Mutating a nanobody against RecX

The target is the bacterial regulatory protein RecX: MEALVKHHNPLADLISDEVYQMLVEHDLLDEKGVRDYCIRQRFRQLRAQNIPAYDAIERIQEEYPYLQFDTIRKIVYRGNGQH

The starting binder is a nanobody: QGQLVESGGGLVQPGGSLRLSCADAGSDFGMYPMAWYRQAPGKERELVARITGGGIAEYADFVKGRFTISRDNAKSTLYLQMNSLKPEDTAMYYCARLSWLDPTRPKYWGQGTRVTVSA

Computed backbone of the complex, before any changes:
């Protein structure tokens, strides 16, 4: 989510573009939650391509350059249902 | 949510320079796009510049070449370096935190810092 002009639906696997725009307009989305979801989905995609976990996290950091490596690691492993 | 506090405004002669700062007391500063807006008396608030968390900047057409937006995520601070100032740059300058989901939408504003450019 680095580009300034993107209005694309990062939740397109879950909801339609119309629903997404409505939720954004009414401020109903948890922005940190959406970010973390996108990071987990990207990690799963890279791992499915047999990219090692360390390298996958480095690639995600290129997309989210304001996050530290360890922060991304916590996001991708906490979201694996480790409760 | 954090509080945005602008500083660095003042009175300057045409051709002069100022550097505006905006401190964000909130958390997760680096996640959010940030912007500077300005409002001259009797006019609508207008975008001056925007910057992503990772440092990609866009400028309004009237600014290109004279102002530089930047950020220091470690210090949770946004900057606007203003050079070659003109009387028409006289305005209240506002820091804004933009929506991460829609970076065209300001969500939080500072109280502003005044810039006056006059002979």
């Amino acid at each position: 989510m680095e580009a300034l002009v993107k209005h694309h639906n990062p939740l397109a696997d879950l909801i339609s573009d119309e629903v997404y725009q409505m939720l954004v307009e009414h401020d109903l989305l948890d922005e940190k939650g959406v970010r973390d979801y996108c990071i987990r989905q990207r990690f799963r995609q890279l791992r499915a391509q047999n990219i090692p976990a360390y390298d996958a996290i480095e690639r995600i950091q290129e997309e989210y350059p304001y996050l530290q490596f360890d922060t991304i690691r916590k996001i991708v492993y906490r979201g694996n249902g480790q409760h | 949510q954090g509080q945005l506090v602008e500083s660095g405004g003042g009175l300057v002669q045409p051709g002069g320079s100022l550097r505006l700062s905006c401190a964000d007391a909130g958390s997760d500063f680096g996640m959010y796009p940030m912007a500077w807006y300005r409002q001259a008396p009797g006019k609508e608030r207008e975008l001056v510049a925007r910057i992503t968390g990772g440092g990609i900047a866009e400028y309004a057409d009237f600014v290109k070449g004279r102002f530089t937006i930047s950020r220091d995520n470690a210090k949770s601070t946004l900057y606007l370096q203003m050079n070659s100032l003109k009387p028409e740059d006289t305005a209240m300058y506002y820091c804004a935190r933009l929506s991460w989901l829609d970076p065209t939408r300001p969500k939080y504003w500072g109280q502003g810092t005044r810039v006056t450019v006059s002979a």

The site combines RecX's N-terminal loop with nearby helices and Tyr66. The nanobody's CDR1 loop meets target Glu31, Lys32, Arg35 and Tyr66, CDR2 lies against Glu2 and Leu4, and CDR3 hydrogen-bonds to Glu31 while covering the nonpolar residues around it. Residues are numbered sequentially, without an antibody scheme.

All structures and binding changes here are computed, and none has been confirmed by measurement. Each variant is made from the best design so far, called the parent sequence.

According to the prediction, the variant with Gly30 to Ile, Met31 to Tyr and Arg50 to Val binds far worse than the parent sequence. Binder Met31 nestles among target Glu31, Lys32, Arg35 and Tyr66, where a rigid ring may fit less well than a flexible chain. The variant cannot be placed reliably, so the cause is uncertain.

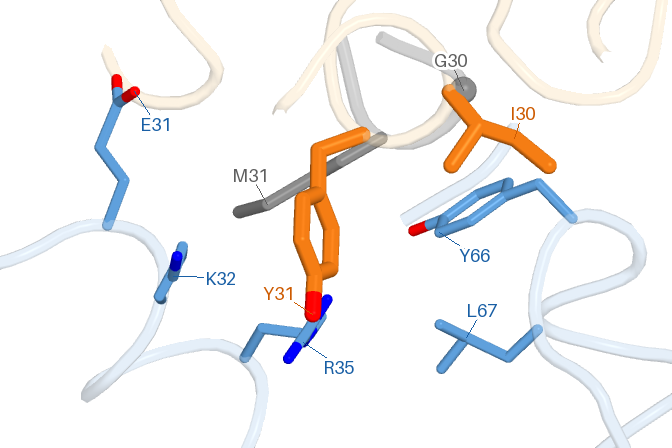
Met31 to Tyr and Gly30 to Ile overlaid on the parent's pose, with old side chains gray, new ones orange, and target residues including Glu31, Lys32 and Tyr66 blue. Throughout, dashed lines are the polar contacts of just the one model drawn; the text goes by what most predictions agree on, which may be fewer bonds.

Arg105 to His with Lys107 to Leu seems to diminish predicted affinity sharply. Binder Arg105 only grazes target Val24 and Glu25, but Lys107 forms a salt bridge with target Asp27. Leucine cannot supply that charge, which may contribute.

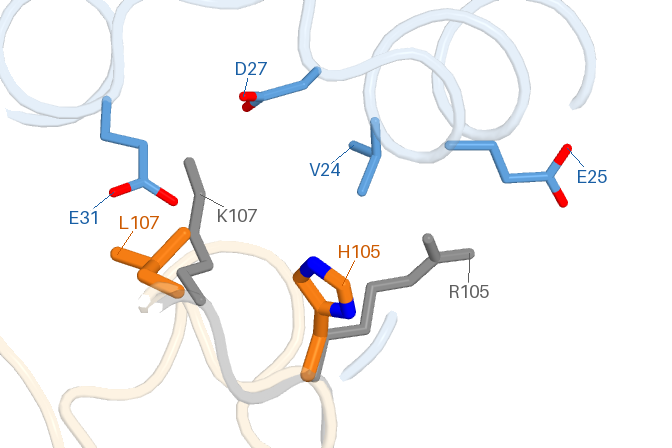
Arg105 to His and Lys107 to Leu overlaid on the parent's pose, near target Val24, Glu25 and Asp27.

For Tyr32 to Lys with Gly54 to Tyr, the computed result is much weaker binding. Binder Tyr32 sits near target Lys32, which could repel another lysine. Binder Gly54 hydrogen-bonds through its backbone to target Glu2, a close approach that a bulky ring might disturb.

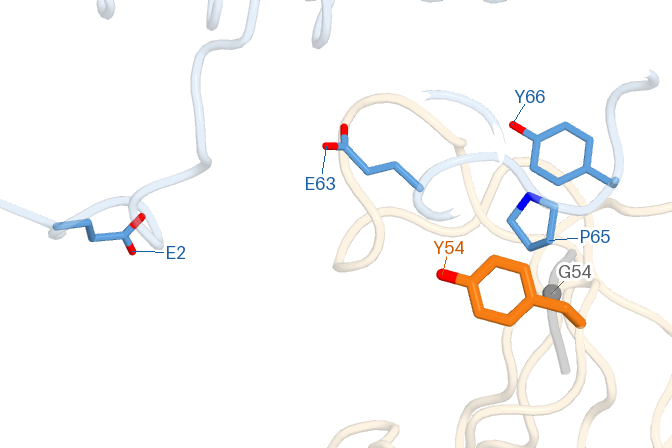
Gly54 to Tyr beside target Glu2, Pro65 and Tyr66.

Modeling suggests that Tyr32 to Arg, Ile56 to Tyr and Leu101 to Ile together loosen binding greatly. Binder Ile56 rests on target Glu2, and Leu101 fits against target Val24, Leu29, Glu31 and Val34. Isoleucine branches closer to the backbone and might spoil that fit, though there is no dependable structure to check.

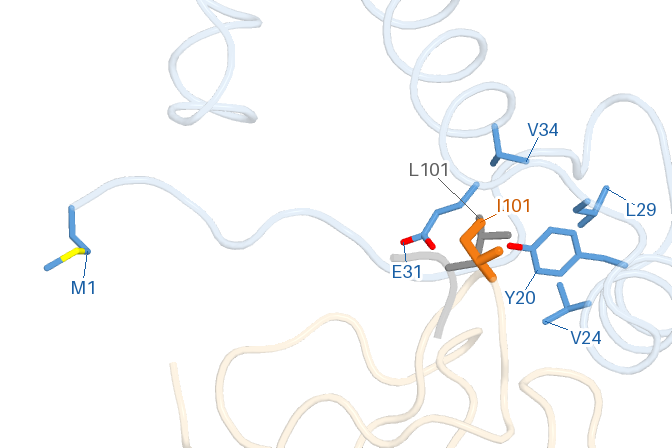
Leu101 to Ile among target Val24, Leu29, Glu31 and Val34.

The variant with Ile56 to Val, Trp100 to His and Arg105 to Asn is predicted to bind far worse than the parent sequence. Binder Trp100 lies against target Val34 and Arg35 and hydrogen-bonds to Tyr66. Histidine's smaller, more polar ring probably covers that surface less well.

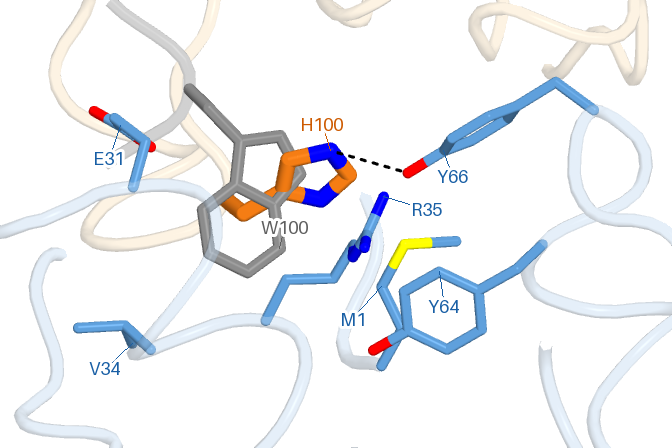
Trp100 to His near target Val34, Arg35 and Tyr66.

Combining Tyr32 to Phe, Ile56 to Thr and Glu58 to Asp seems to enhance predicted affinity greatly. Without the hydroxyl, binder Phe32 settles against target Glu31, which tyrosine only brushed. Thr56 has less contact with target Glu2 than isoleucine did, and the shorter Asp58 still meets target Leu4.

Elsewhere, binder Arg50 now leans on target Leu4 and hydrogen-bonds to its backbone, and binder Asp102 reaches target Lys6, although Leu101 loses target Val34. Smaller CDR2 side chains may give Arg50 room, but no single mutation can take the credit. This variant becomes the parent sequence.

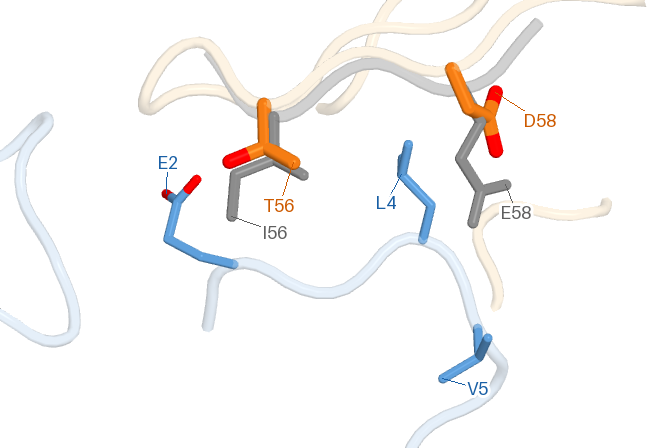
Ile56 to Thr and Glu58 to Asp beside target Glu2, Leu4 and Val5.

For Gly53 to Trp, Ser99 to Tyr and Trp100 to His, the calculation gives much weaker binding. Binder Ser99 hydrogen-bonds to target Glu31, and in this parent Trp100 also reaches target Met1 and Tyr64. Large rings replacing glycine and serine could crowd the interface, while histidine could leave a gap.

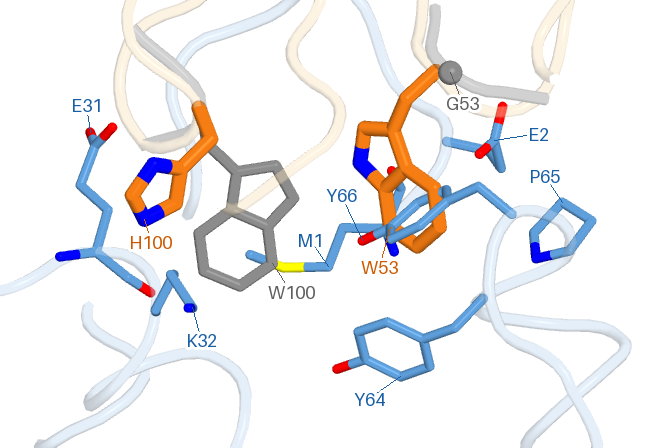
Trp100 to His and Gly53 to Trp overlaid on the parent's pose, near target Met1, Glu2, Glu31 and Tyr66.

The model suggests that Gly53 to Asp with Lys107 to Arg loosens binding severely. Binder Gly53 lies close to target Glu2, so aspartate could bring like charges together. Binder Lys107 pairs with target Asp27 and Glu31, and arginine keeps the charge but may not suit the geometry.

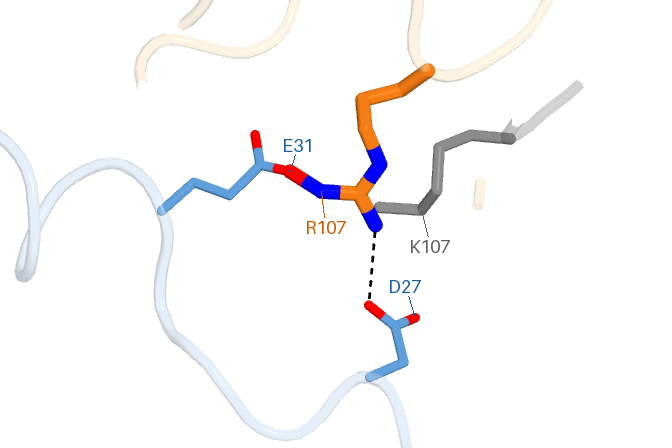
Lys107 to Arg beside target Asp27 and Glu31.

According to the prediction, Arg50 to Met with Trp100 to Lys makes binding far worse. Methionine cannot donate arginine's hydrogen bond to the backbone of target Leu4. Lysine lacks tryptophan's broad face and would put a positive charge near target Arg35. Either could account for the loss.

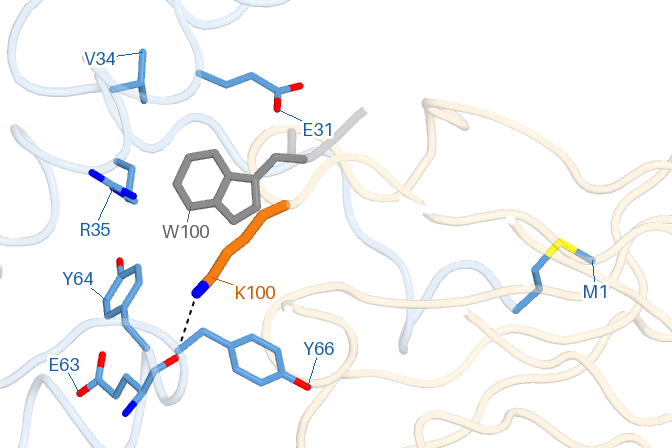
Trp100 to Lys near target Met1, Val34, Arg35 and Tyr64.

Met31 to Ile with Arg105 to Tyr appears to cut modeled affinity steeply. In this parent, binder Arg105 hydrogen-bonds to the backbone of target Val24 and Glu25, an arrangement tyrosine is unlikely to reproduce. Branched isoleucine may also fit poorly in methionine's place beside target Arg35 and Tyr66.

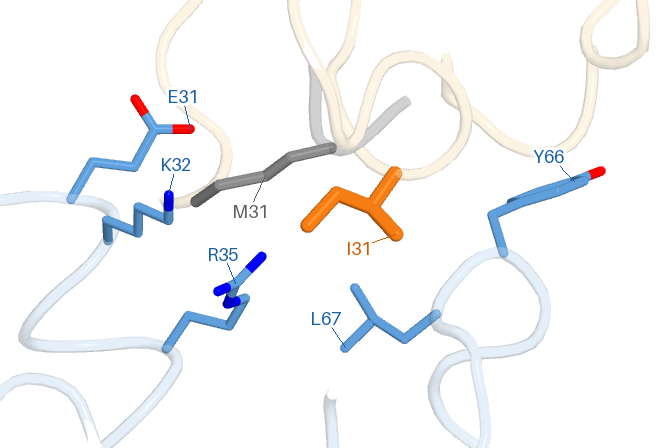
Met31 to Ile among target Glu31, Lys32, Arg35 and Tyr66.

The computed outcome for Gly54 to His with Pro103 to Leu is much weaker binding. Both binder positions meet the target's N-terminal loop, Gly54 at Glu2 and Pro103 at Leu4 and Val5. Glycine permits unusual backbone angles and proline restricts them, so replacing these residues may reshape the binder's loops.

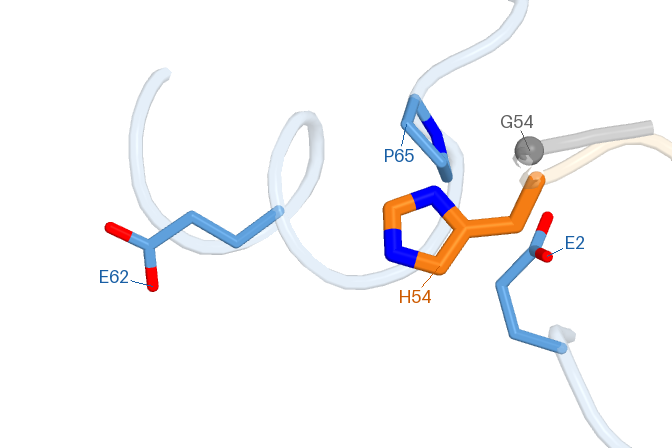
Gly54 to His overlaid on the parent's pose, near target Glu2, Glu62 and Pro65.

The modeled complex suggests that Asp102 to Asn with Thr104 to Ser tightens binding. Binder Asn102 stays against target Lys6 but gives up aspartate's salt bridge, and position 104 has no lasting target contact before or after. Binder Leu101 regains target Val34, while Trp100 loses its hydrogen bond to target Tyr66. These contacts do not readily explain the gain. Both mutations join the parent sequence.

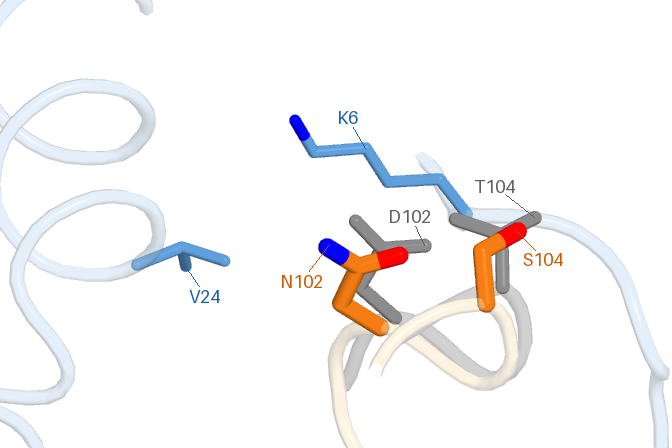
Asp102 to Asn and Thr104 to Ser, with target Lys6 and Val24.

The variant with Asn102 to Leu and Arg105 to Phe is predicted to bind far worse than this parent sequence. Nonpolar side chains would face target Lys6 and Glu25, probably a poor match. Phenylalanine also cannot make arginine's hydrogen bonds to the target backbone.

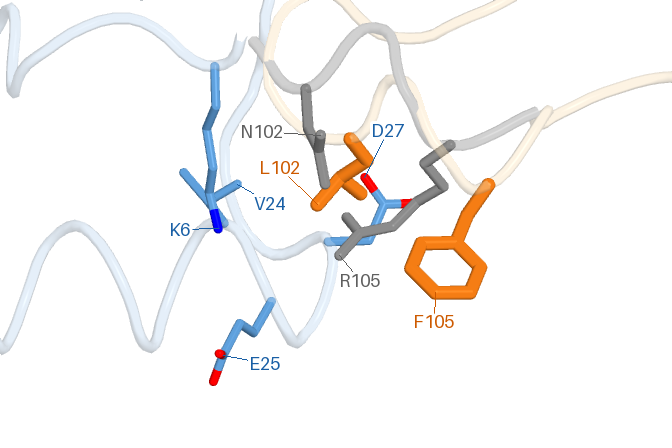
Arg105 to Phe and Asn102 to Leu overlaid on the parent's pose, near target Lys6, Val24 and Glu25.

Together, Thr56 to Asp, Asp58 to Ala and Arg105 to His seem to diminish predicted affinity greatly. None of the new residues holds a target contact, whereas Thr56 skimmed target Glu2 and Leu4, Asp58 met Leu4, and Arg105 bonded to Val24 and Glu25. Binder Arg50 also lets go of target Leu4, and Thr52 no longer rests against target Glu2, suggesting that the disruption spreads along CDR2.

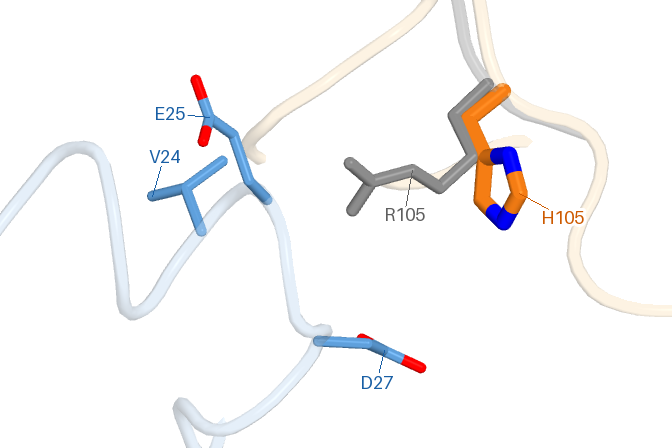
Arg105 to His near target Val24, Glu25 and Asp27.

For Pro33 to Trp, Arg50 to Ser and Thr52 to Tyr, computed binding is much weaker. All three binder positions lie near target Leu4. Serine is probably too short for arginine's bond to that backbone, and the new rings could crowd the spot where Thr52 hydrogen-bonds to target Glu2.

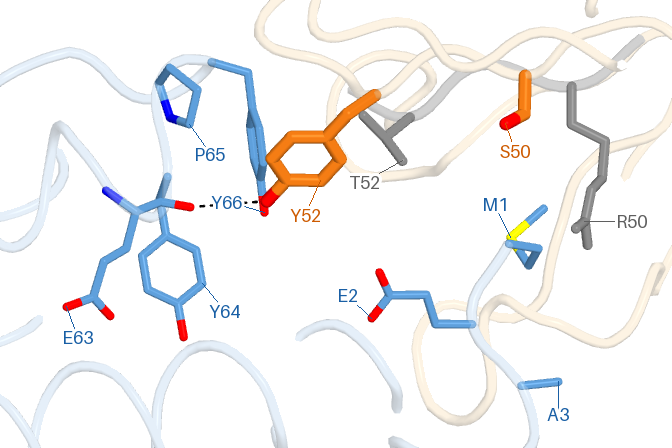
Thr52 to Tyr and Arg50 to Ser near target Met1, Glu2 and Ala3.

The modeled complex suggests that Trp100 to Val with Pro103 to Met loosens binding greatly. Binder Val100 keeps the backbone hydrogen bond to target Glu31 and touches Leu4, but loses target Met1, Val34, Arg35 and Tyr64. Met103 retains target Val5 but not Leu4. Binder Thr52 trades its packing against target Glu2 for Val5, and Arg50 loses target Leu4. The surviving backbone bond is apparently not enough.

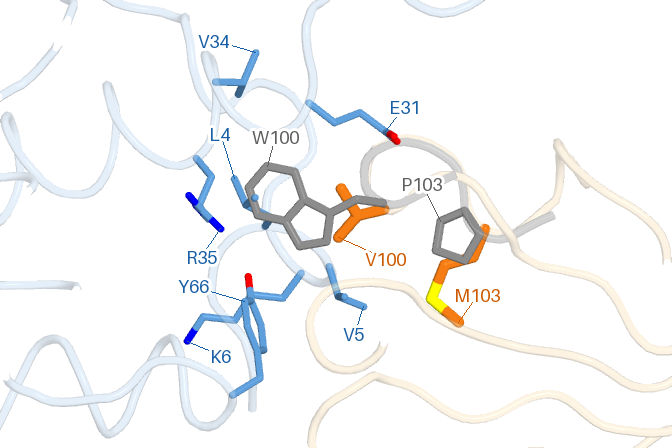
Trp100 to Val and Pro103 to Met near target Leu4, Val5, Glu31 and Val34.

According to the prediction, the variant with Arg50 to Asn, Pro103 to Tyr and Lys107 to Ala binds far worse than the parent sequence. Alanine cannot keep lysine's salt bridge with target Glu31, asparagine may fall short of target Leu4, and tyrosine may not fit proline's place against Leu4 and Val5. No reliable complex emerges to separate these possibilities.

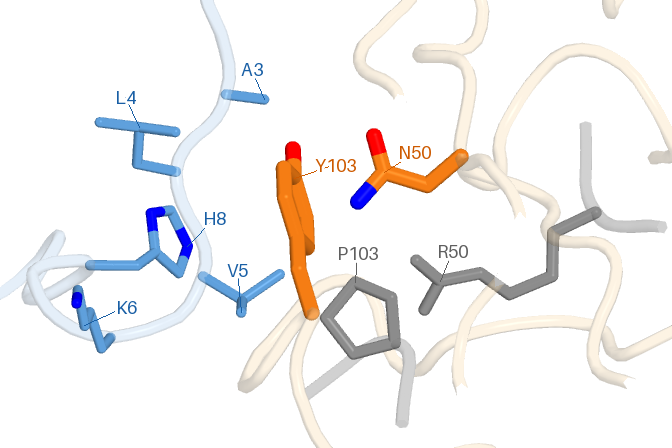
Pro103 to Tyr and Arg50 to Asn near target Leu4, Val5 and Lys6.

The best design carries Tyr32 to Phe, Ile56 to Thr, Glu58 to Asp, Asp102 to Asn and Thr104 to Ser. It is predicted to bind far better than the start, with moderate confidence in the modeled interface.

Its sequence is: QGQLVESGGGLVQPGGSLRLSCADAGSDFGMFPMAWYRQAPGKERELVARITGGGTADYADFVKGRFTISRDNAKSTLYLQMNSLKPEDTAMYYCARLSWLNPSRPKYWGQGTRVTVSA

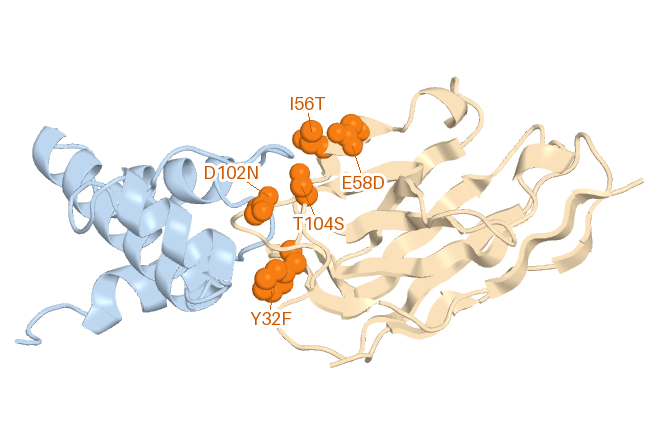
The final complex, with RecX pale blue, the nanobody pale orange, and side chains that differ from the start as orange spheres.

The predictions favor a binder that surrounds target Glu31. Ser99 and the backbones of Trp100 and Leu101 supply hydrogen bonds, and Lys107 supplies a positive charge. Around them, the binder offers a broad aromatic ring at 100, leucine at 101, flexible methionine at 31 and phenylalanine at 32, with Asp28 pairing with target Lys32.

They also favor long hydrogen-bond donors that reach the target backbone: binder Arg50 at Leu4, and Arg105 at Val24 and Glu25. Along the target's N-terminal loop, the preferred binder residues are otherwise compact: Thr52, Gly53, Gly54, Thr56, Asp58, Asn102 and Pro103.

Because the mutations come in groups, lessons about single positions remain inferences. With that caution, the predictions argue against shrinking Trp100, replacing either arginine, or adding bulk beside target Glu2 and Leu4. They favor conservative changes around these main contacts.